Shaping a nanobody against a bacterial nucleotidyltransferase domain

Our target was a bacterial protein containing a nucleotidyltransferase domain, and this was the chain we worked with: MLTDDMKEELVGRIKSAERIDKIFLFGSEAAGTAGPGSDIDLLVVLDKMTMPSSFQERSANYLLISRAIRDIEKKHPIDLLVYTRPEFEKIKASGSLFVQRVLREGIELS

The site spanned helices and a strand. One helix supplied the target's F55, R58, S59 and Y62, the strand supplied D79, L80, L81 and Y83, and further helical surface presented E87, K90, I91 and F98. D39 lay in a loop at the edge.

The binder was a nanobody, numbered here straight along its chain and not by an antibody convention. It began as this sequence: QVQLVETGGGLVQPGGSLRLSCTASGFTGFIYMMTWYRQAPGKQRELVAVIEILLDEINYTDSVRGRFTISRDNTKNMVYLQMNSLKPEDTAVYYCNVFFNSSWGQGTQVTVSS

Structure prediction before any mutation:
């Protein structure tokens, strides 16, 4: 189970790396069903208004956040998603069942 | 922990077609992006195609645009690369991967030769 101190540390590191719109914790940690070896599932929405135009640009956004939390990731596996605001809005508008579940069952940490 | 298996490579004449398959196993989460890369002898591994599943966006490197098609089977964590109008410069080992996984499969050899 992810502690409140660890949640605060994750949020602090992520916000130090970039301007952030939202951080969602989802999956088993958010549902309270995490067991030993469960991953930490995070979806980070950057406070950027651009739609990435290339795989490289999208990858750079991911790496900004991934590097900030790397030391925690070494101890606690983290599944990380990183999107800009227009990317997240597009996914929400698509009716994605995954995003609906994140919004319904996830915990906003930011 | 993710295992990637590429199949479908082979020897083909210029102008021919091949269909590559990629199976990702050992993955317990949602696969958000699947990629194809290739590596020719003496060259760096290069991106060929990517499909971003949540955004429903597909990108290709310029040299394959219009000839290659990436697609997926939504039910099986499988991705495909249909390669048409193959050229000698497409000769390479082809690899698939999932979003920022650091491990690679063995790849599948594609050889385009007369």
């Amino acid at each position: 189970m992810l502690t409140d101190d660890m949640k605060e540390e994750l949020v602090g590191r992520i916000k130090s790396a970039e301007r952030i719109d939202k951080i969602f914790l989802f999956g088993s940690e958010a549902a309270g069903t995490a067991g030993p070896g469960s991953d930490i599932d995070l979806l980070v929405v950057l406070d950027k208004m651009t739609m990435p135009s290339s795989f490289q640009e999208r990858s750079a956004n991911y790496l900004l956040i991934s590097r900030a939390i790397r030391d925690i990731e070494k101890k606690h596996p983290i599944d990380l998603l990183v999107y800009t605001r227009p990317e997240f809005e597009k996914i929400k508008a698509s009716g994605s069942l995954f995003v609906q579940r994140v919004l319904r069952e996830g915990i906003e940490l930011s | 922990q993710v295992q990637l298996v590429e199949t479908g490579g082979g020897l083909v004449q210029p102008g021919g077609s091949l269909r590559l398959s990629c199976t990702a196993s050992g993955f317990t989460g949602f696969i958000y992006m699947m990629t194809w890369y290739r590596q020719a002898p003496g060259k760096q591994r290069e991106l060929v195609a990517v499909i971003e599943i949540l955004l429903d966006e597909i990108n290709y490197t310029d040299s394959v645009r219009g000839r290659f098609t990436i697609s997926r089977d939504n039910t099986k964590n499988m991705v495909y690369l249909q390669m048409n109008s193959l050229k000698p410069e497409d000769t390479a080992v082809y690899y698939c991967n999932v979003f920022f996984n650091s491990s690679w499969g063995q790849g599948t050899q594609v050889t385009v030769s007369s």

Every structure and binding outcome you'll meet was computed, and none was measured in the lab. Each variant was built on, and compared with, the best design up to that point, which I'll call the template.

We began with L54→V and F99→L together. The binder's L54, in CDR2, lay against the target's Y83, I91 and F98, while its F99, in CDR3, rested on the target's Y62. Carrying this pair, the binder was predicted to attach far less firmly, and we kept the template. No reliable binding pose emerged. Both substitutions shrank a hydrophobic side chain, which may have left gaps, but I couldn't assign the loss to either alone.

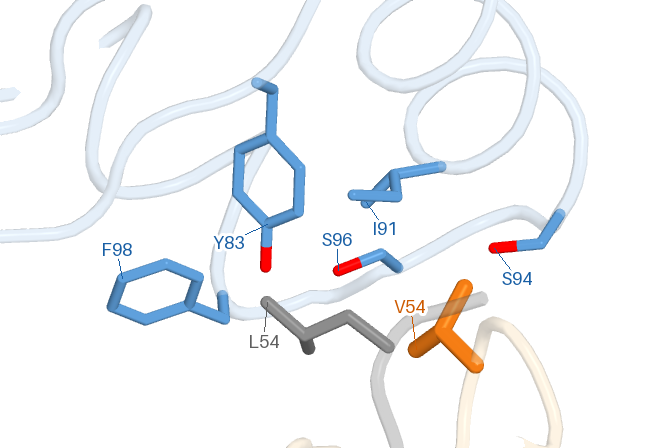
L54→V beside the target's Y83, I91 and F98, with the old side chain gray, the new one orange and target residues blue. Each close-up shows one of several predicted models, with close polar atoms joined by dashes; the text counts only contacts that most of the models share.

Next came E52→Y in CDR2, where the glutamate had made a hydrogen bond to the target's Y83. If I had to sum up the prediction in a word, it'd be better, and by a wide margin, so this became the template. The tyrosine packed against the target's R58. Elsewhere, the binder's Y32 gained a hydrogen bond to the backbone of the target's L80, and its Y37 and F100 reached the target's F55, while its M33 left R58 and its F99 left Y62. An aromatic ring makes a good partner for an arginine's flat, charged end, and that pairing may have helped the interface settle.

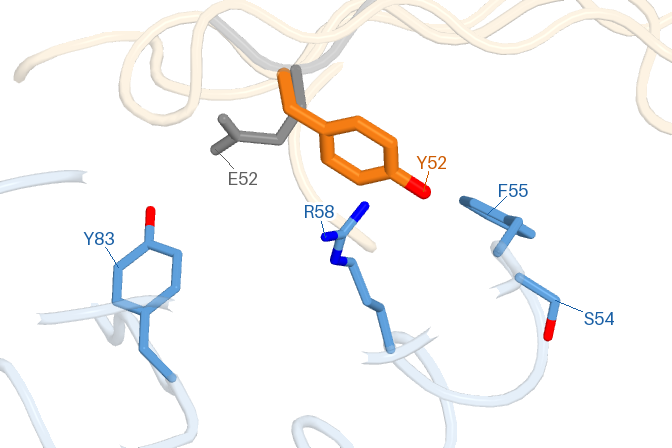
E52→Y near the target's F55, R58 and Y83.

Then we tried Y52→D, trading the ring on the target's R58 for a short acid. When we made that substitution, predicted binding went down sharply, and the tyrosine stayed. The aspartate formed a salt bridge with R58, but the pose shifted. The binder's Y32 lost its hydrogen bond, and its M33 and Y37 came off the target's F55. Apparently a charge pair couldn't replace the ring's broad surface.

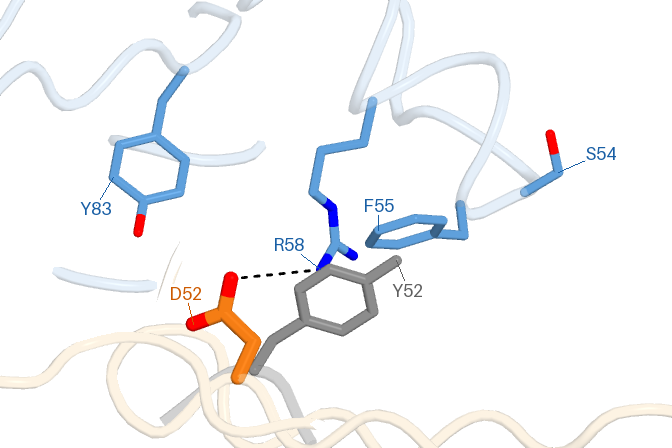
Y52→D with the target's F55, R58 and Y83.

Y52→F removed only the hydroxyl from that same ring on the target's R58. Carrying it, the binder was expected to attach less firmly, so the template stood. Phenylalanine still packed on R58 and added the target's F55. The binder's Y32, L55 and F100 picked up contacts too, although Y32 lost its bond to the target's L80 backbone. So the hydroxyl seemed to matter, even with no direct partner identified for it, and extra contacts didn't guarantee a better design.

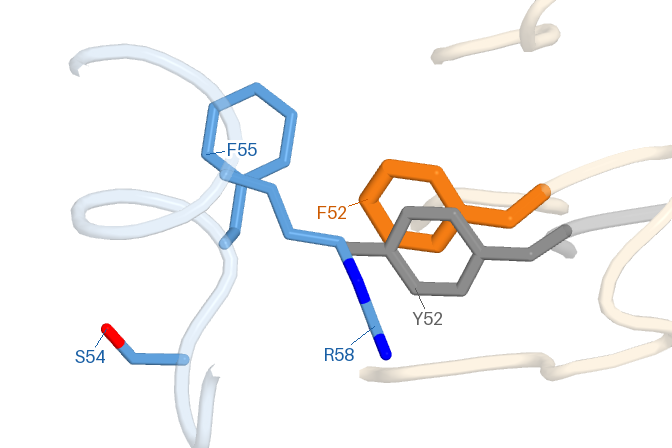
Y52→F beside the target's S54, F55 and R58.

In CDR1 we made F30→V, replacing a ring that lay on the target's F98. In a word, the prediction was worse, far worse, and we kept F30. The variant had no trustworthy pose. My inference is that a short, branched valine couldn't cover F98 as the ring had.

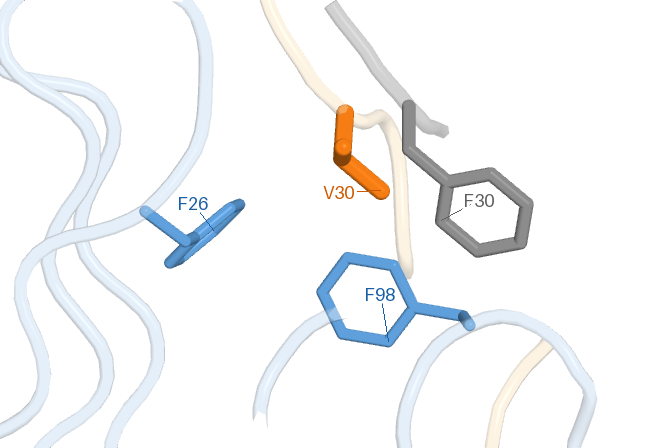
F30→V with the target's F26 and F98.

V50→M lengthened a CDR2 side chain that sat against the target's F55. With that substitution, computed binding dropped steeply, and valine remained. Again the complex couldn't be placed with confidence. Several binder residues already surrounded F55, so there may have been no room for methionine.

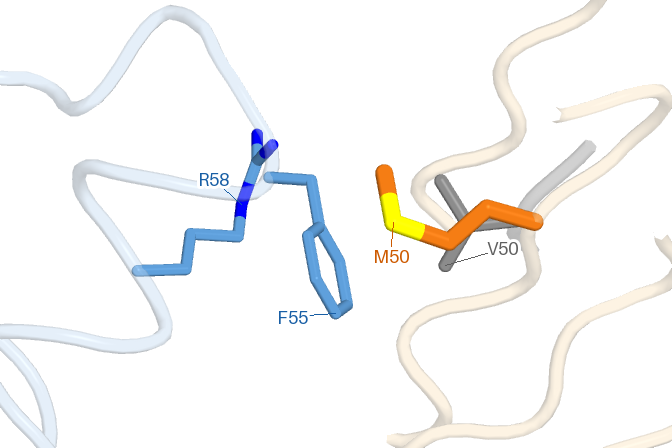
V50→M near the target's F55 and R58.

We turned to F100→L in CDR3, where phenylalanine spanned the target's F55, S59 and Y62. Carrying leucine, the binder was predicted to hold on much less firmly, and the template was unchanged. There was no dependable pose to inspect, but this stretch of helix probably called for a broad, flat ring, with hydrophobicity alone falling short.

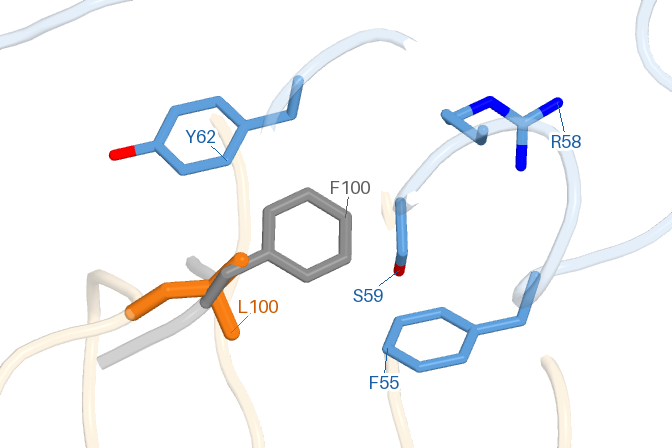
F100→L facing the target's F55, R58, S59 and Y62.

The next variant combined T28→Y and Y32→M in CDR1. T28 only grazed the target's D39, while Y32 packed on the target's L81 and hydrogen-bonded to its L80 backbone. My one-word summary of the prediction would be worse, and we took neither forward. Y28 still just brushed D39. M32 lay against the target's L81 and Y83 but made no hydrogen bond. Losing a polar ring beside the strand may have cost something, though the added bulk at 28 could also have been responsible.

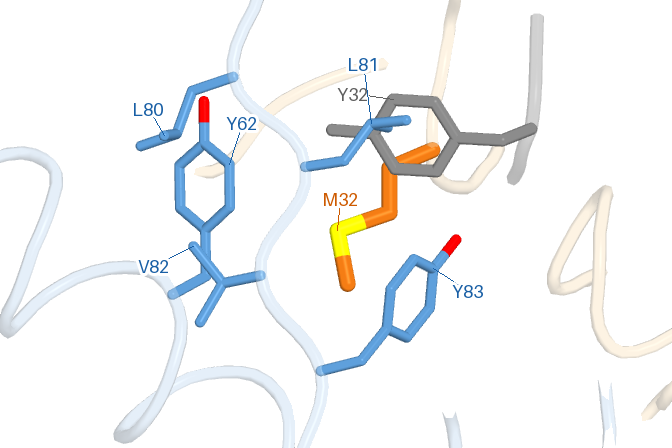
Y32→M beside the target's L80, L81 and Y83.

Back in CDR2, Y52→R replaced the tyrosine that packed on the target's R58. When we made it, predicted binding fell a long way, and we retained Y52. No convincing pose was found. Giving up the ring and setting one positive charge beside another was a plausible cause.

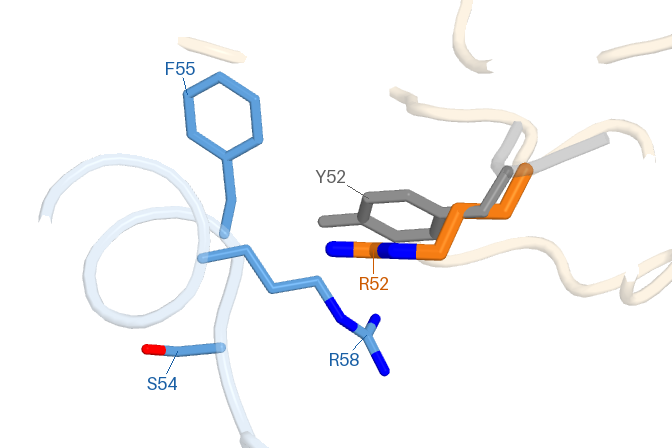
Y52→R, laid onto the template's pose, with the target's S54, F55 and R58.

Then we paired Y32→H with F100→Y. The binder's Y32 had its contacts with the target's L80 and L81, and its F100 lay across the target's F55, S59 and Y62. Carrying both substitutions, the binder was expected to attach more firmly, and this became the template. H32 stayed on L81 without the backbone hydrogen bond, so that bond was evidently dispensable here. Y100 kept the phenylalanine's contacts and added the target's R58. Both positions remained aromatic, and tyrosine may have suited the partly polar helix face, but neither substitution was tested alone.

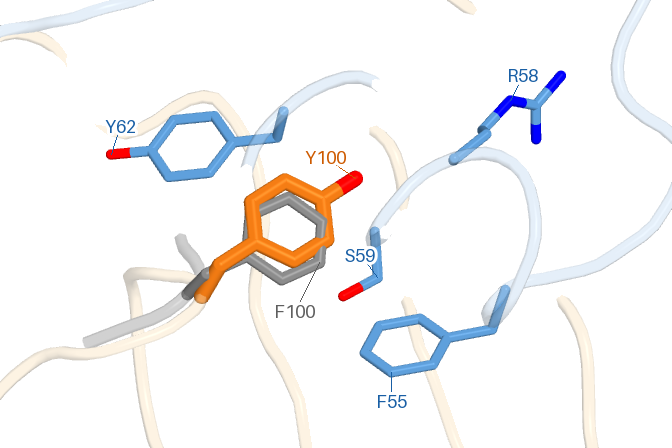
F100→Y against the target's F55, R58, S59 and Y62.

F99→N changed a CDR3 ring that by now barely reached the target's D79. Summed up in a word, the prediction was better, and we carried it into the template. The asparagine made no lasting contact with the target, and the binder's Y100 came off the target's F55, so the contacts didn't explain the gain. Perhaps a small polar residue suited the loop better than a greasy ring with little to do.

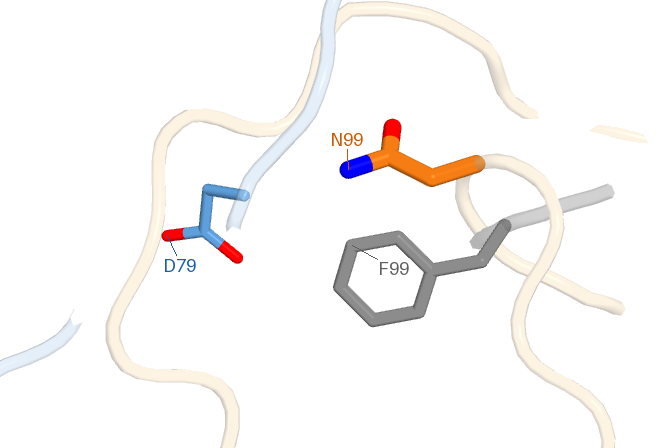
F99→N near the target's D79.

With L54→D we put an acid where the binder's leucine had nestled among the target's Y83, I91 and F98. Once we made it, modelled binding went down heavily, and we kept leucine. The aspartate scarcely met Y83 and I91, and the binder's L55 also lost Y83. New contacts from the binder's H32 to the target's F98, and from Y100 to the target's S59, didn't compensate. This hydrophobic patch probably offered a charge nothing in return for shedding its water.

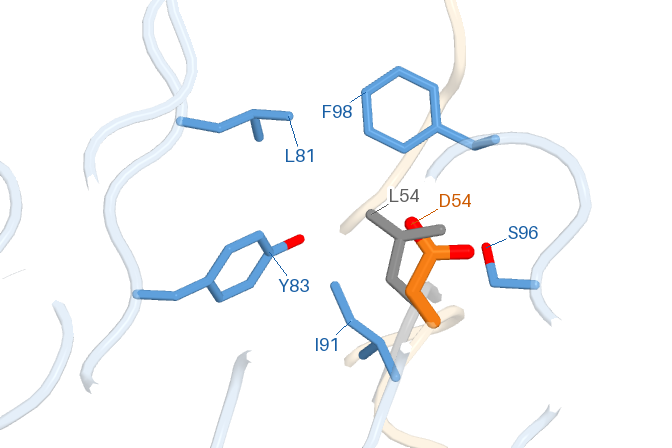
L54→D among the target's Y83, I91 and F98.

M33→R altered a CDR1 residue that packed on the target's F55. Carrying arginine, the binder was predicted to attach less firmly, so methionine stayed. R33 left F55 and only skimmed the target's S59, and the binder's T28 lost a hydrogen bond it had by then formed with the target's D39. A positive charge likely fitted poorly beside that nonpolar ring, with the target's R58 nearby.

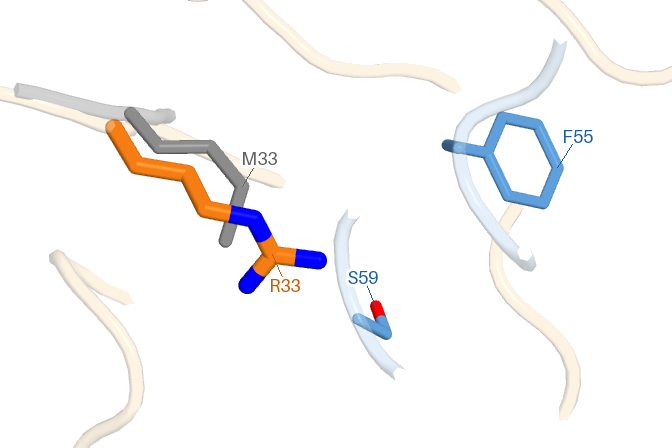
M33→R with the target's F55 and S59.

Y52→D came up again on the newer template, where the tyrosine still lay on the target's R58. The word for this prediction was worse, again by a lot, and Y52 stayed. The aspartate packed on R58, formed a salt bridge with it and hydrogen-bonded to the target's Y83. However, the binder's E57 lost its own salt bridge to R58. The new acid seemed merely to take over an existing partner, at the price of the ring.

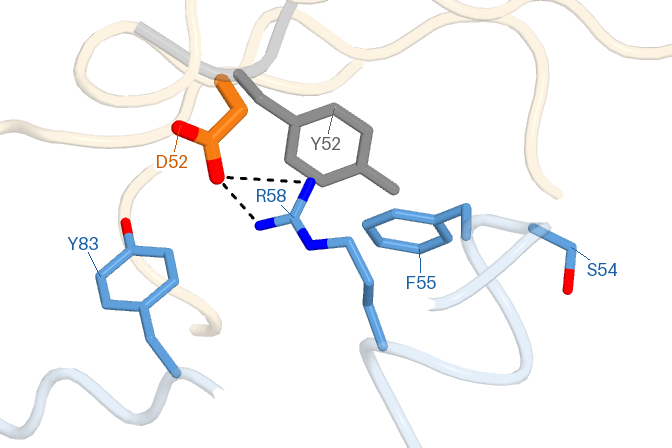
Y52→D in the newer template, beside the target's F55, R58 and Y83.

We also combined Y52→L with L54→M, changing the binder's contact with the target's R58 and its contact with the target's Y83, I91 and F98. When we made both, expected binding fell markedly, and the template held. L52 still touched R58, M54 kept I91 and F98 but lost Y83, and the binder's Y100 gained a hydrogen bond to the target's S59. The missing ring fitted the pattern at 52, though methionine's poorer coverage may have contributed.

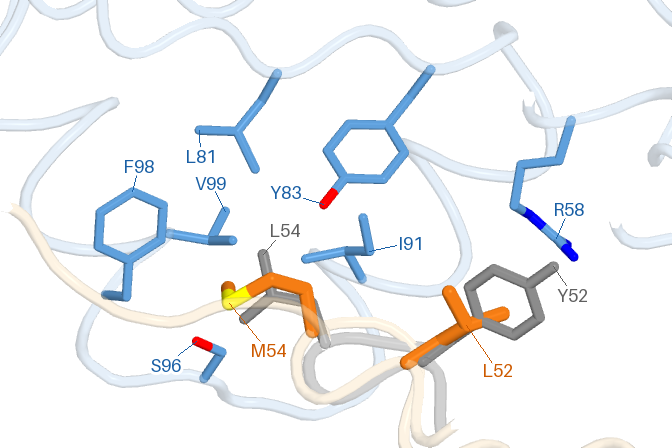
Y52→L and L54→M with the target's R58, Y83, I91 and F98.

M33→L exchanged the methionine on the target's F55 for a branched hydrophobic residue. Carrying it, the binder was predicted to attach about as firmly as before, and we left the template alone. Leucine made only glancing contact with F55, but the binder's T35 packed there. Hydrogen bonds also appeared from the binder's F30 backbone to the target's D79, and from H32 to the target's L80 backbone. Those small gains and losses may have cancelled.

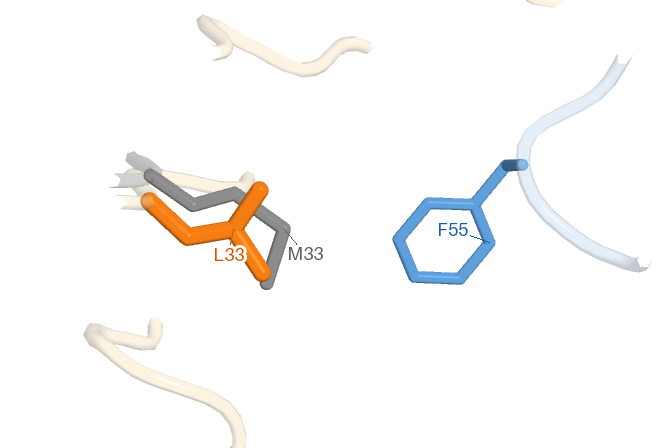
M33→L beside the target's F55.

The best design overall therefore carried Y32→H, E52→Y, F99→N and F100→Y. It had a confidently modelled interface and was predicted to bind far better than the starting nanobody. Here is its sequence: QVQLVETGGGLVQPGGSLRLSCTASGFTGFIHMMTWYRQAPGKQRELVAVIYILLDEINYTDSVRGRFTISRDNTKNMVYLQMNSLKPEDTAVYYCNVNYNSSWGQGTQVTVSS

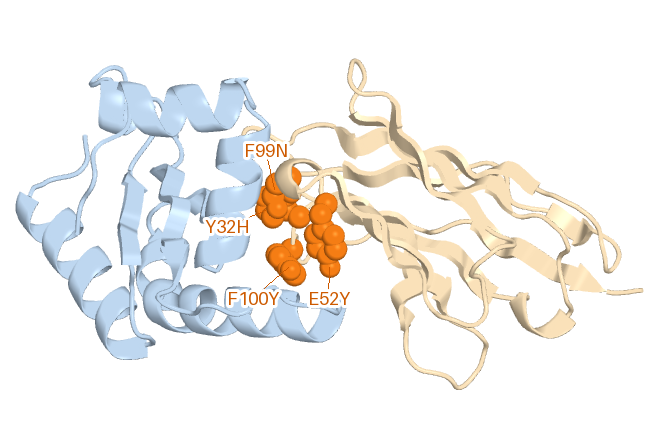
The final complex, with the target pale blue, the binder pale orange and the side chains that differ from the start as orange spheres.

So what did this target want? The predictions favored tyrosine at binder position 52 against the target's R58, with the binder's E57 forming salt bridges to R58 and K90. They favored a ring at binder position 100 over the target's S59 and Y62, and another at 30 on the target's F98. The binder's leucines at 54 and 55 covered the patch around the target's Y83 and I91, and its H32 rested on the target's L81. Around the target's F55, where the framework's Y37 and L47 also packed, the predictions favored a compact valine at 50 and methionine or leucine at 33. Binder position 99 did better with a small polar residue. The things to avoid, on these predictions, were charges at binder positions 33, 52 and 54, a longer side chain at 50, and smaller aliphatic residues in place of the rings at 30, 52 and 100.